# Mutating a Nanobody Against a DUF4369 Domain-Containing Protein

The target is a DUF4369 domain-containing protein from the bacterium *Pedobacter yulinensis*; DUF stands for "domain of unknown function". The sequence used may be only one domain of it.

Target sequence: MTVKTIRCYVLLSVIISIGLGCKKAVQVQPPVKGDLKINLLGNMVPQTFDIENGMFAVIQFKGSHLKYRFDLNRIDANYYVGLLAAAQKTSTTIKVYVTKQTEIVSMEK

The binder is a nanobody of 114 residues, numbered sequentially along the chain rather than by an antibody scheme.

Starting binder sequence: QVQLQESGGGLVQAGGSLRLSCAASGSDSEIENAGWYRQAPGKQREFVAISVDLKLLYAGSVKGRFTISRDNAKNTVYLQMNSLEPEDTAVYYCNVVFRDKNYWGQGTQVTVSA

In silico complex, binder last:
């Protein structure tokens, strides 16, 4: 088992559900295949954000029913949480990029 | 250039408390965002706490025991750690944002003995 070769963070992905009895365990998302597609979601206004499982910010944007996730373990998470908080406070937009439709990978003012 | 100096780490018995400090120098602006992360041996770095504007975010494993705070006049970030457990043993890293740039400290070791 090559645990060292598991890039638990390949731009994000981390999971591990240890076999049985692991209920609601934080899923280490497996690495996305090498053809990960990043899509522009749009210019979005954060309406709410909360933390799930102590590892992800969960964001709802104005005008959307979907919940978006952002990995708080990222080296740059503090910066992006700041963008979210400022945009929420002022009801202004940020440009949001996602993968897998609902996983936030970056944001721009 | 911005420099971060962490202090306050050390050895403590389980159930004890420590207060970490992170002083930022080399910038005229106030800290916008502050955070603490930790990395235990052989583990990935994990989020501990973030303070931004009026929001305080904590990892589930430390909520209720740890408190992030800051003194913007001193450009200093704090982490009050109460009810420490051996699982809190790690190198703790300060992270701050000035003018859209991330800065990281060198880390301070916290060791919690049973």
């Amino acid at each position: 088992m090559t645990v060292k070769t598991i890039r638990c963070y390949v731009l994000l992905s981390v999971i591990i559900s240890i076999g049985l009895g692991c209920k609601k365990a934080v899923q280490v998302q497996p690495p996305v295949k090498g053809d990960l597609k990043i899509n522009l979601l749009g210019n979005m206004v954060p309406q709410t954000f909360d933390i799930e499982n102590g590892m992800f910010a969960v964001i709802q944007f104005k005008g959307s029913h979907l919940k978006y996730r952002f990995d708080l373990n990222r080296i740059d998470a503090n910066y992006y949480v700041g963008l979210l908080a400022a945009a929420q406070k002022t009801s202004t937009t940020i440009k949001v990029y996602v993968t897998k439709q609902t996983e936030i990978v970056s944001m721009e003012k | 250039q911005v420099q971060l100096q962490e202090s306050g780490g050390g050895l403590v018995q389980a159930g004890g408390s420590l207060r970490l400090s992170c002083a930022a120098s080399g910038s005229d602006s106030e800290i916008e965002n502050a955070g603490w992360y930790r990395q235990a041996p052989g583990k990935q770095r994990e989020f501990v706490a973030i303070s931004v504007d009026l929001k305080l975010l904590y990892a589930g494993s430390v909520k209720g025991r740890f408190t992030i705070s800051r003194d913007n006049a001193k450009n200093t970030v704090y982490l009050q750690m109460n009810s420490l457990e051996p699982e809190d043993t790690a190198v703790y890293y300060c992270n701050v944002v000035f003018r859209d740039k991330n800065y990281w400290g060198q880390g301070t070791q916290v060791t919690v003995s049973a």

The site on the target is built mainly on a helical stretch that supplies N78, Y79, V81, G82, A85, A86, Q88 and K89. Beside it lie a strand with F49, D50 and I51, a loop running from L72 to D76, and K109 near the chain's end. The surface is therefore mixed: greasy patches, a polar asparagine at N78, and two positive charges at K89 and K109.

In the starting design, binder N33, N95 and V97 gathered around target N78. Binder D53 paired with K89 and D100 with K109, while L57 covered F49 and I51. Framework residues Y37, R45, F47 and W104 held the loop side. Both the structures and the outcomes described here are likely but unverified predictions from a structural model, and nothing was measured.

**Candidate** paragraphs below each compare one variant with the current lead, meaning the best design up to that point.

1. The first candidate carried V96H, in CDR3 of the binder. V96 sat at the edge of the interface, with only slight contact to target N78. Predicted affinity was essentially unchanged, so the starting design remained the current lead. H96 touched N78 as lightly as valine had, and the one recorded loss was packing between binder Y37 and target N73. A side chain with so little contact probably had little to offer or to lose.

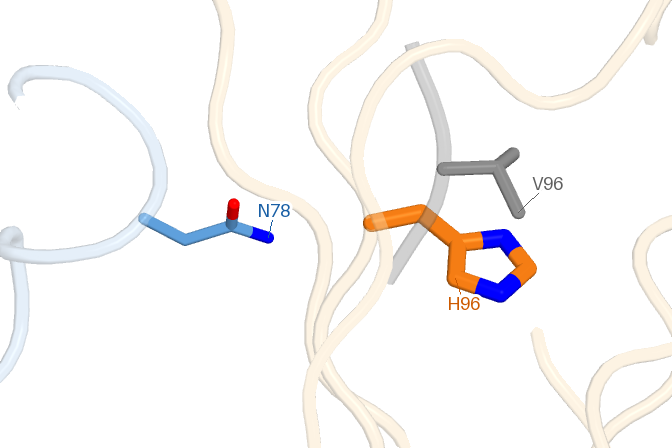
Close-up of V96H, with the old binder side chain in gray, the new one in orange and target N78 in blue. Here and below, any dashes link polar atoms that lie close in one sampled model; some don't hold up in repeat predictions, and the text doesn't count them.

2. The second candidate combined N33S in CDR1 with N102W in CDR3. N33 hydrogen-bonded to the backbone of target N78, and N102 lay lightly against I75, D76, N78 and Y79. This candidate was expected to bind about as well as the current lead, which stayed in place. S33 kept the bond to the N78 backbone and added one to its side chain, while W102 packed against D76 and Y79. The binder also shifted on the target, and Y37 and N95 lost contacts. Gains and losses may have cancelled, though the pair cannot be separated.

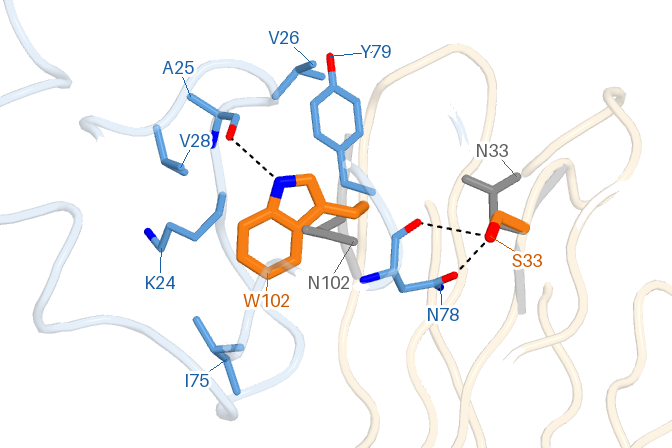
Close-up of N33S and N102W, the old binder laid onto the new pose, near target N78, Y79 and I75.

3. The third candidate had L54D in CDR2, replacing a greasy side chain that had no lasting contact with the target. It was expected to be a stronger binder than the starting design and became the current lead. D54 made no lasting contact either, and the salt bridge between binder D53 and target K89 was no longer recorded. The contacts therefore do not explain the gain. One possibility is that an acid suits a position off the interface better than an exposed leucine does.

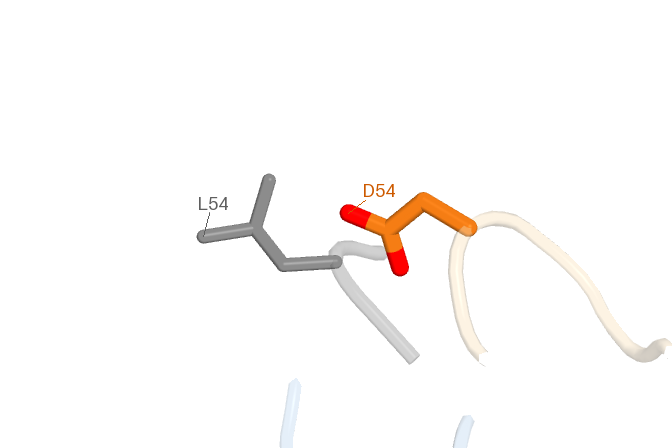
Close-up of L54D on the binder, where no target residue is close enough to be drawn.

4. With D54 in place, the next candidate introduced G35S in CDR1. G35 lay beneath the interface's center and only grazed target N78. Predicted affinity decreased, and the current lead was kept. S35 touched N78 no more than glycine had, but contacts were lost around it: Y37 with N73, K55 with A85, and V97 with Y79. Serine is larger than glycine, so it may have nudged its neighbors out of place.

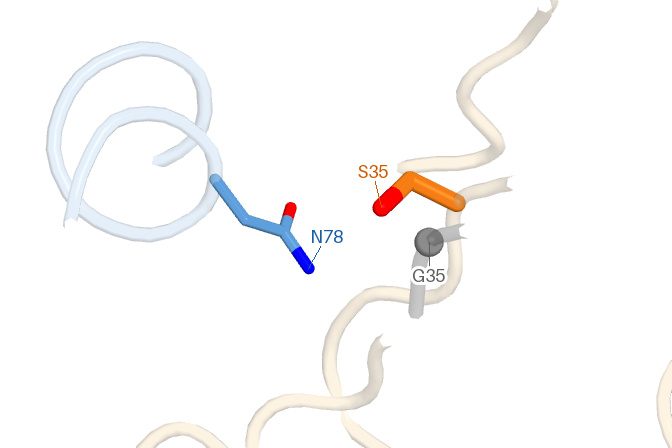
Close-up of G35S beside target N78.

5. The fifth candidate joined two CDR3 mutations, N95S and D100Y. N95 held target N78 through both backbone and side-chain hydrogen bonds and also packed on it. D100 packed on Y79 and formed a salt bridge with K109. The pair was expected to be a weaker binder than the current lead, which did not change. S95 kept its hydrogen bonds but lost the packing; Y100 reached Y79 and L83 and hydrogen-bonded to K109. Tyrosine carries no negative charge to offset the lysine's positive one, a likely part of the loss, but the smaller S95 may share the blame.

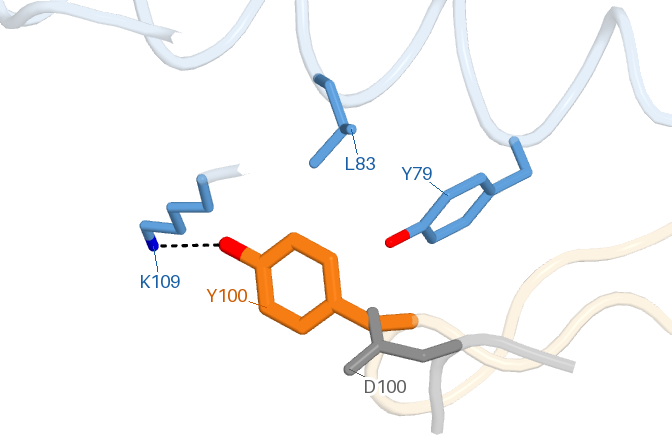
Close-up of D100Y, with target Y79, L83 and K109.

6. Next came L57F in CDR2 with V97R in CDR3. L57 packed on target F49 and I51, and V97 on N78 and Y79. Against the current lead, predicted affinity fell, and the lead was retained. F57 kept its partners and added V81, while R97 packed on Y79 and G82 but no longer on N78. Binder Y37 also lost its contacts with L72 and N73. Putting a charged arginine where a small greasy side chain had packed may have been costly, but this pair cannot show which mutation did the harm.

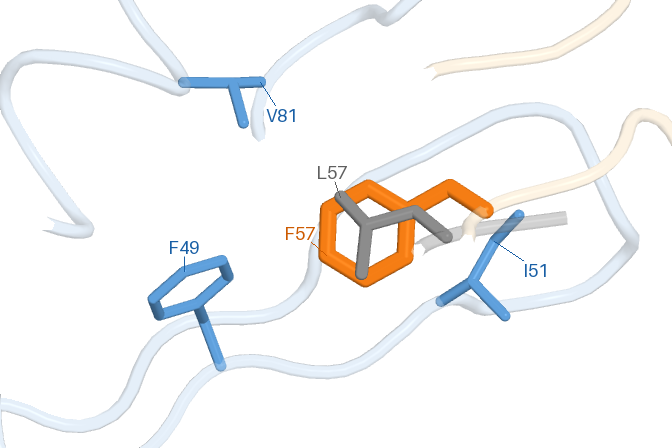
Close-up of L57F, with target F49, I51 and V81.

7. The seventh candidate paired D100P with N102R, both in CDR3. D100 still supplied the packing on target Y79 and the salt bridge with K109; N102 made only light contacts. This version was expected to be a weaker binder, leaving the current lead as it was. P100 merely grazed Y79 and had no charge for K109, although R102 now packed on Y79. Binder R99 was left near K109, positive beside positive. Loss of the acid is a reasonable explanation, with the contribution of N102R unknown.

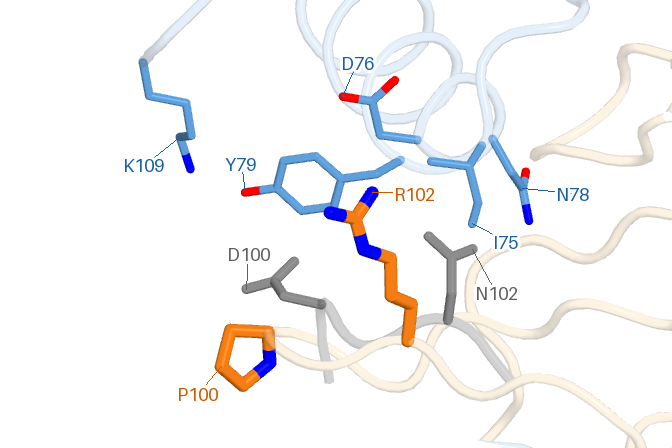
Close-up of D100P and N102R, with target Y79, K109 and I75.

8. Candidate eight combined N33Y in CDR1 with D100W in CDR3. N33 bonded to the backbone of target N78 and packed on that residue, while D100 served Y79 and K109 as before. Predicted affinity dropped sharply, and the current lead stood. The model could not place this binder reliably, so no new contacts can be read. Two large aromatic side chains replacing smaller polar ones may simply not have fitted, but the two effects are not separable.

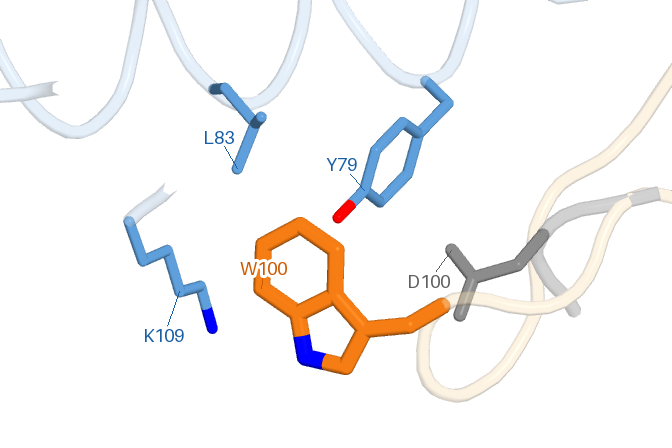
Close-up of D100W, with target Y79, L83 and K109.

9. The ninth candidate made two conservative changes, D53E in CDR2 and V97I in CDR3. D53 was only lightly in touch with target A86 and K89, and V97 packed on N78 and Y79. Predicted affinity increased, and this candidate became the current lead. E53 packed on A85 and A86 and formed a salt bridge with K89. I97 kept the same partners as valine, and binder N33 gained a hydrogen bond to the N78 side chain. Glutamate's extra length probably helped it reach the lysine, though I97 may have contributed.

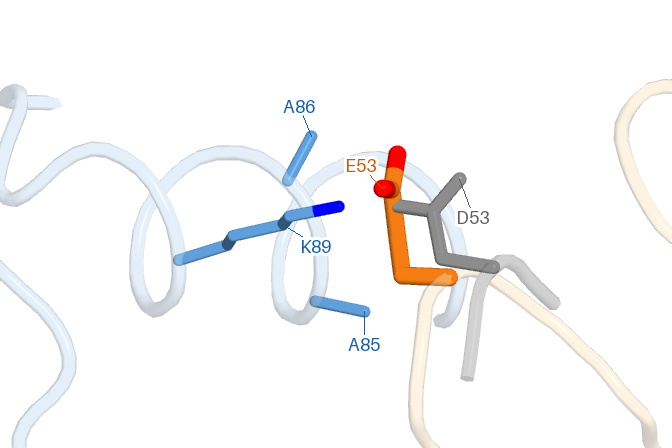
Close-up of D53E, with target A85, A86 and K89.

10. Built on that lead, the tenth candidate carried Y58K in CDR2 and N95Y in CDR3. Y58 only brushed target I51, whereas N95 still hydrogen-bonded to and packed on N78. The pair was expected to be a much weaker binder, so the current lead was unchanged. No reliable placement emerged from the model. A bulky tyrosine at the crowded N78 contact is a plausible cause, but Y58K cannot be cleared.

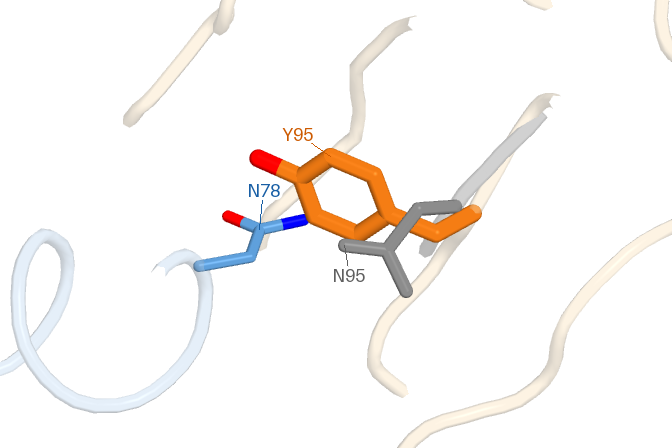
Close-up of N95Y, laid onto the earlier design's pose, with target N78.

11. The eleventh candidate changed two CDR2 residues, I50V and E53D. I50 packed on target V81, and E53 packed on A85 and A86 while pairing with K89. It fared far worse than the current lead in predicted affinity, and the lead held. V50 made only slight contact with N78 and V81; D53 lost the salt bridge and most of its packing. Both side chains had become shorter, which fits the weaker contacts, but how the loss divides between them is unknown.

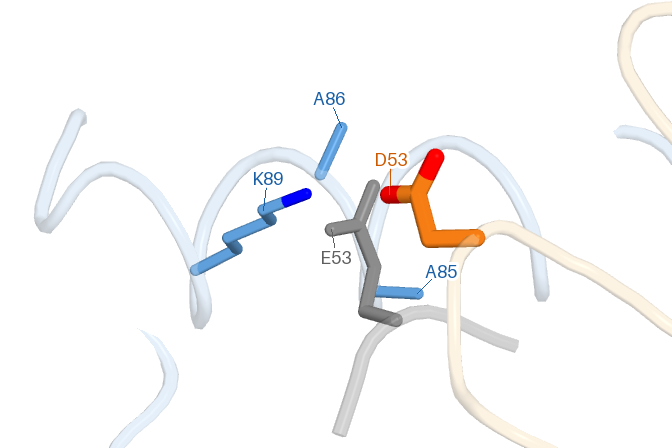
Close-up of E53D, with target A85, A86 and K89.

12. Next, V52W and Y58F were introduced together in CDR2. V52 lay lightly against target V81, G82 and A85, and Y58 against I51. Despite the larger surface on offer, predicted affinity decreased greatly, and the current lead remained. W52 did pack on F49, V81 and A85, while F58 lost its slight contact. Elsewhere, hydrogen bonds from N33 to N78, Y37 to L72 and R45 to N73 disappeared. The bulk of tryptophan may have disturbed the surrounding fit.

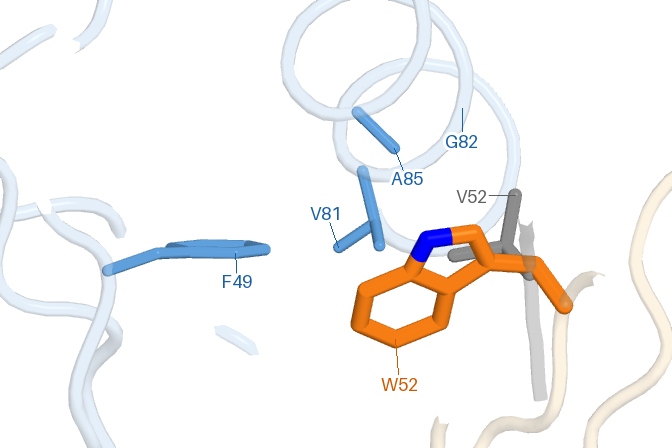
Close-up of V52W, with target F49, V81 and A85.

13. The thirteenth candidate tested D100L alone in CDR3. D100 packed on target Y79 and formed the salt bridge with K109. Replacing it was expected to give a weaker binder, and the current lead was kept. L100 only grazed Y79 and could not pair with K109. Because nothing else was mutated, the loss belongs to this position, and the missing negative charge is its likeliest source.

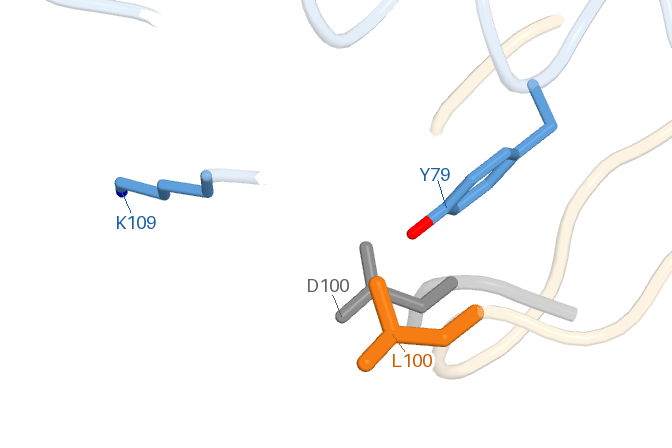
Close-up of D100L, with target Y79 and K109.

14. L57K in CDR2 and I97V in CDR3 made up the fourteenth candidate. L57 packed on target F49 and I51, and I97 on N78 and Y79. The model expected a far weaker binder, and the current lead stayed. Again it gave no trustworthy placement. Valine had served at position 97 in earlier leads, so suspicion falls more on L57K, which puts a charge against a greasy patch; the pair does not prove it.

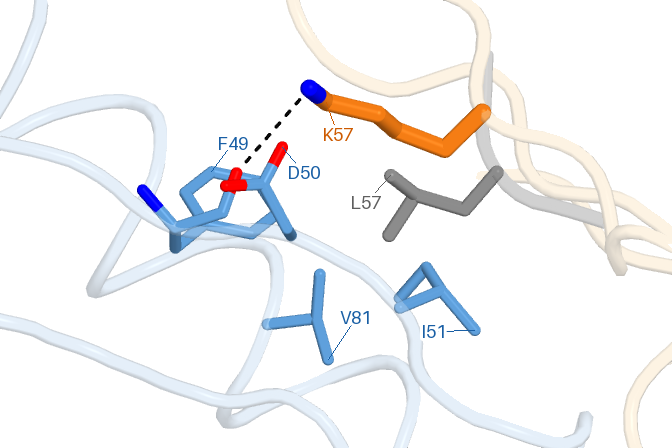
Close-up of L57K, with target F49, I51 and V81.

15. The fifteenth candidate combined N33A in CDR1 with E53M in CDR2. N33 hydrogen-bonded to both the backbone and side chain of target N78, and E53 formed the salt bridge with K89 while packing on A85 and A86. Predicted affinity was much lower, and the current lead survived. A33 only skimmed N78. M53 packed on A85, A86 and K89, yet had no charge to offer the lysine. Losing polar contacts at both positions probably hurt, in unknown proportion.

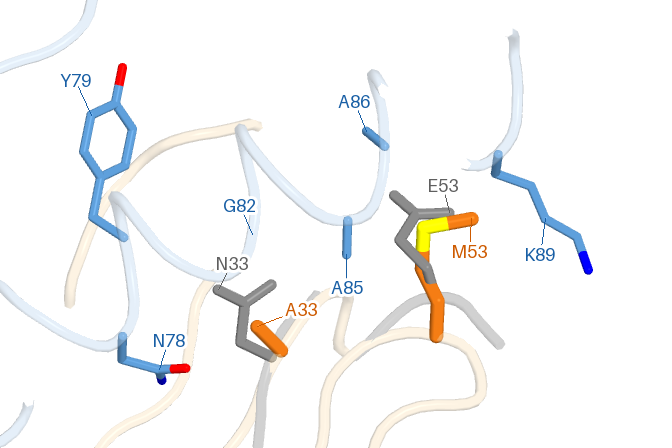
Close-up of N33A and E53M, with target N78, A85, A86 and K89.

16. The sixteenth candidate held E32Q in CDR1 and Y58I in CDR2. E32 had no lasting contact with the target, and Y58 only brushed I51. Predicted affinity rose, and this candidate became the current lead. Q32 still made no lasting contact, and I58 touched I51 as lightly as tyrosine had. The recorded gains came from neighbors: F47 packed on I51, and V52 and L57 on V81. Why these mutations should produce them is not clear from the contacts, nor is which one mattered.

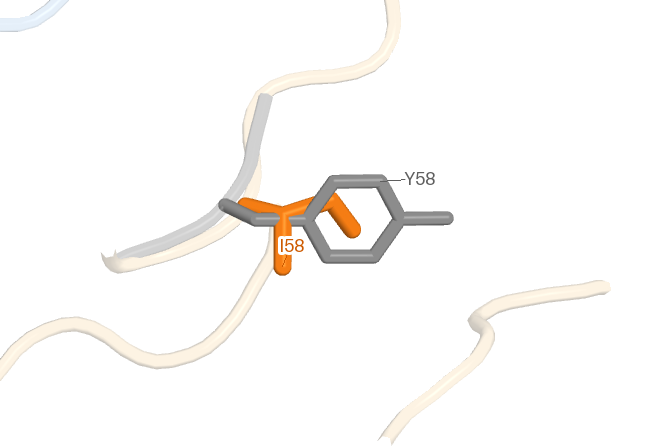
Close-up of Y58I on the binder, where no target residue is close enough to be drawn.

17. The seventeenth candidate brought N33S in CDR1 together with V52A in CDR2. N33 hydrogen-bonded to the backbone and side chain of target N78, and V52 packed on V81 and G82. It was expected to be a stronger binder than the current lead and replaced it. S33 kept both of those bonds and added one from its own backbone to N78. A52 touched V81, G82 and A85 only lightly, while K55 now bonded to the backbone of F49 and L57 packed on D50. Serine's small, polar side chain appears to suit N78, though the share owed to V52A is unknown.

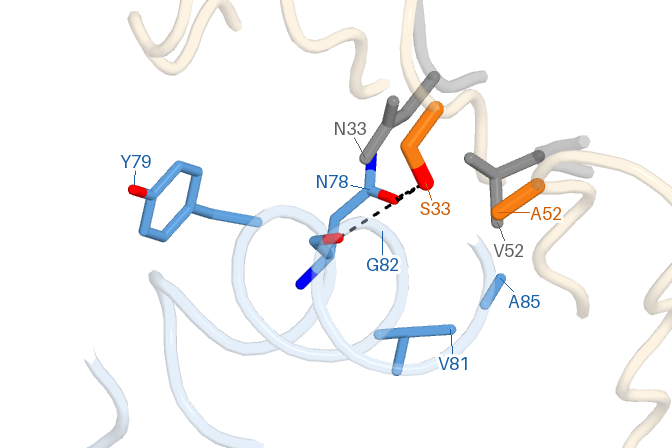
Close-up of N33S and V52A, with target N78, V81, G82 and A85.

The seventeenth candidate was the overall best, with a predicted affinity far above that of the starting design and a confidently modelled interface. It carries E32Q, N33S, V52A, D53E, L54D, Y58I and V97I.

Final binder sequence: QVQLQESGGGLVQAGGSLRLSCAASGSDSEIQSAGWYRQAPGKQREFVAISAEDKLLIAGSVKGRFTISRDNAKNTVYLQMNSLEPEDTAVYYCNVIFRDKNYWGQGTQVTVSA

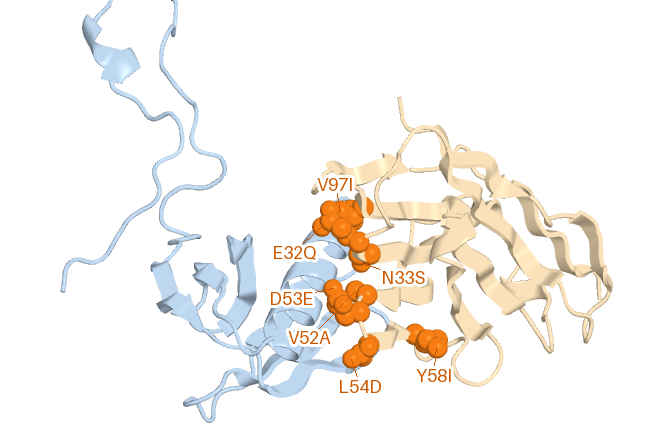
The whole final complex, target in pale blue and binder in pale orange, with the side chains that differ from the start as orange spheres.

What does this target want from a binder? The predictions favor a polar grip on target N78, made by binder positions 33 and 95. Position 33 favors a small side chain that can hydrogen-bond: asparagine and serine both appeared in leads, while alanine and tyrosine appeared only in much weaker pairs. Asparagine is the safest choice at 95, since serine and tyrosine each came in weaker pairs. Beside them, position 97 favors a compact greasy residue, valine or isoleucine; arginine there belonged to a losing pair.

The two target lysines call for acids. Aspartate at 100, facing K109, has the clearest support: leucine alone weakened the predicted binding, and tyrosine, proline and tryptophan all appeared in weaker pairs. Glutamate at 53 is favored for K89, with aspartate and methionine both found in much weaker combinations, though never tested there alone.

Along the greasy strand and helix, the predictions favor leucine at 57 and isoleucine at 50, with a small residue at 52. Phenylalanine or lysine at 57, valine at 50 and tryptophan at 52 all came in losing pairs, so their individual costs remain uncertain. Glycine should stay at 35, where serine alone was harmful. Away from firm contact, aspartate at 54 helped by itself, while glutamine at 32 and isoleucine at 58 helped only as a pair. Above all, more contact was not reliably better: W52 gained packing in a candidate that lost badly. The predictions favor keeping the N78 bonds and both charge pairs before adding bulk.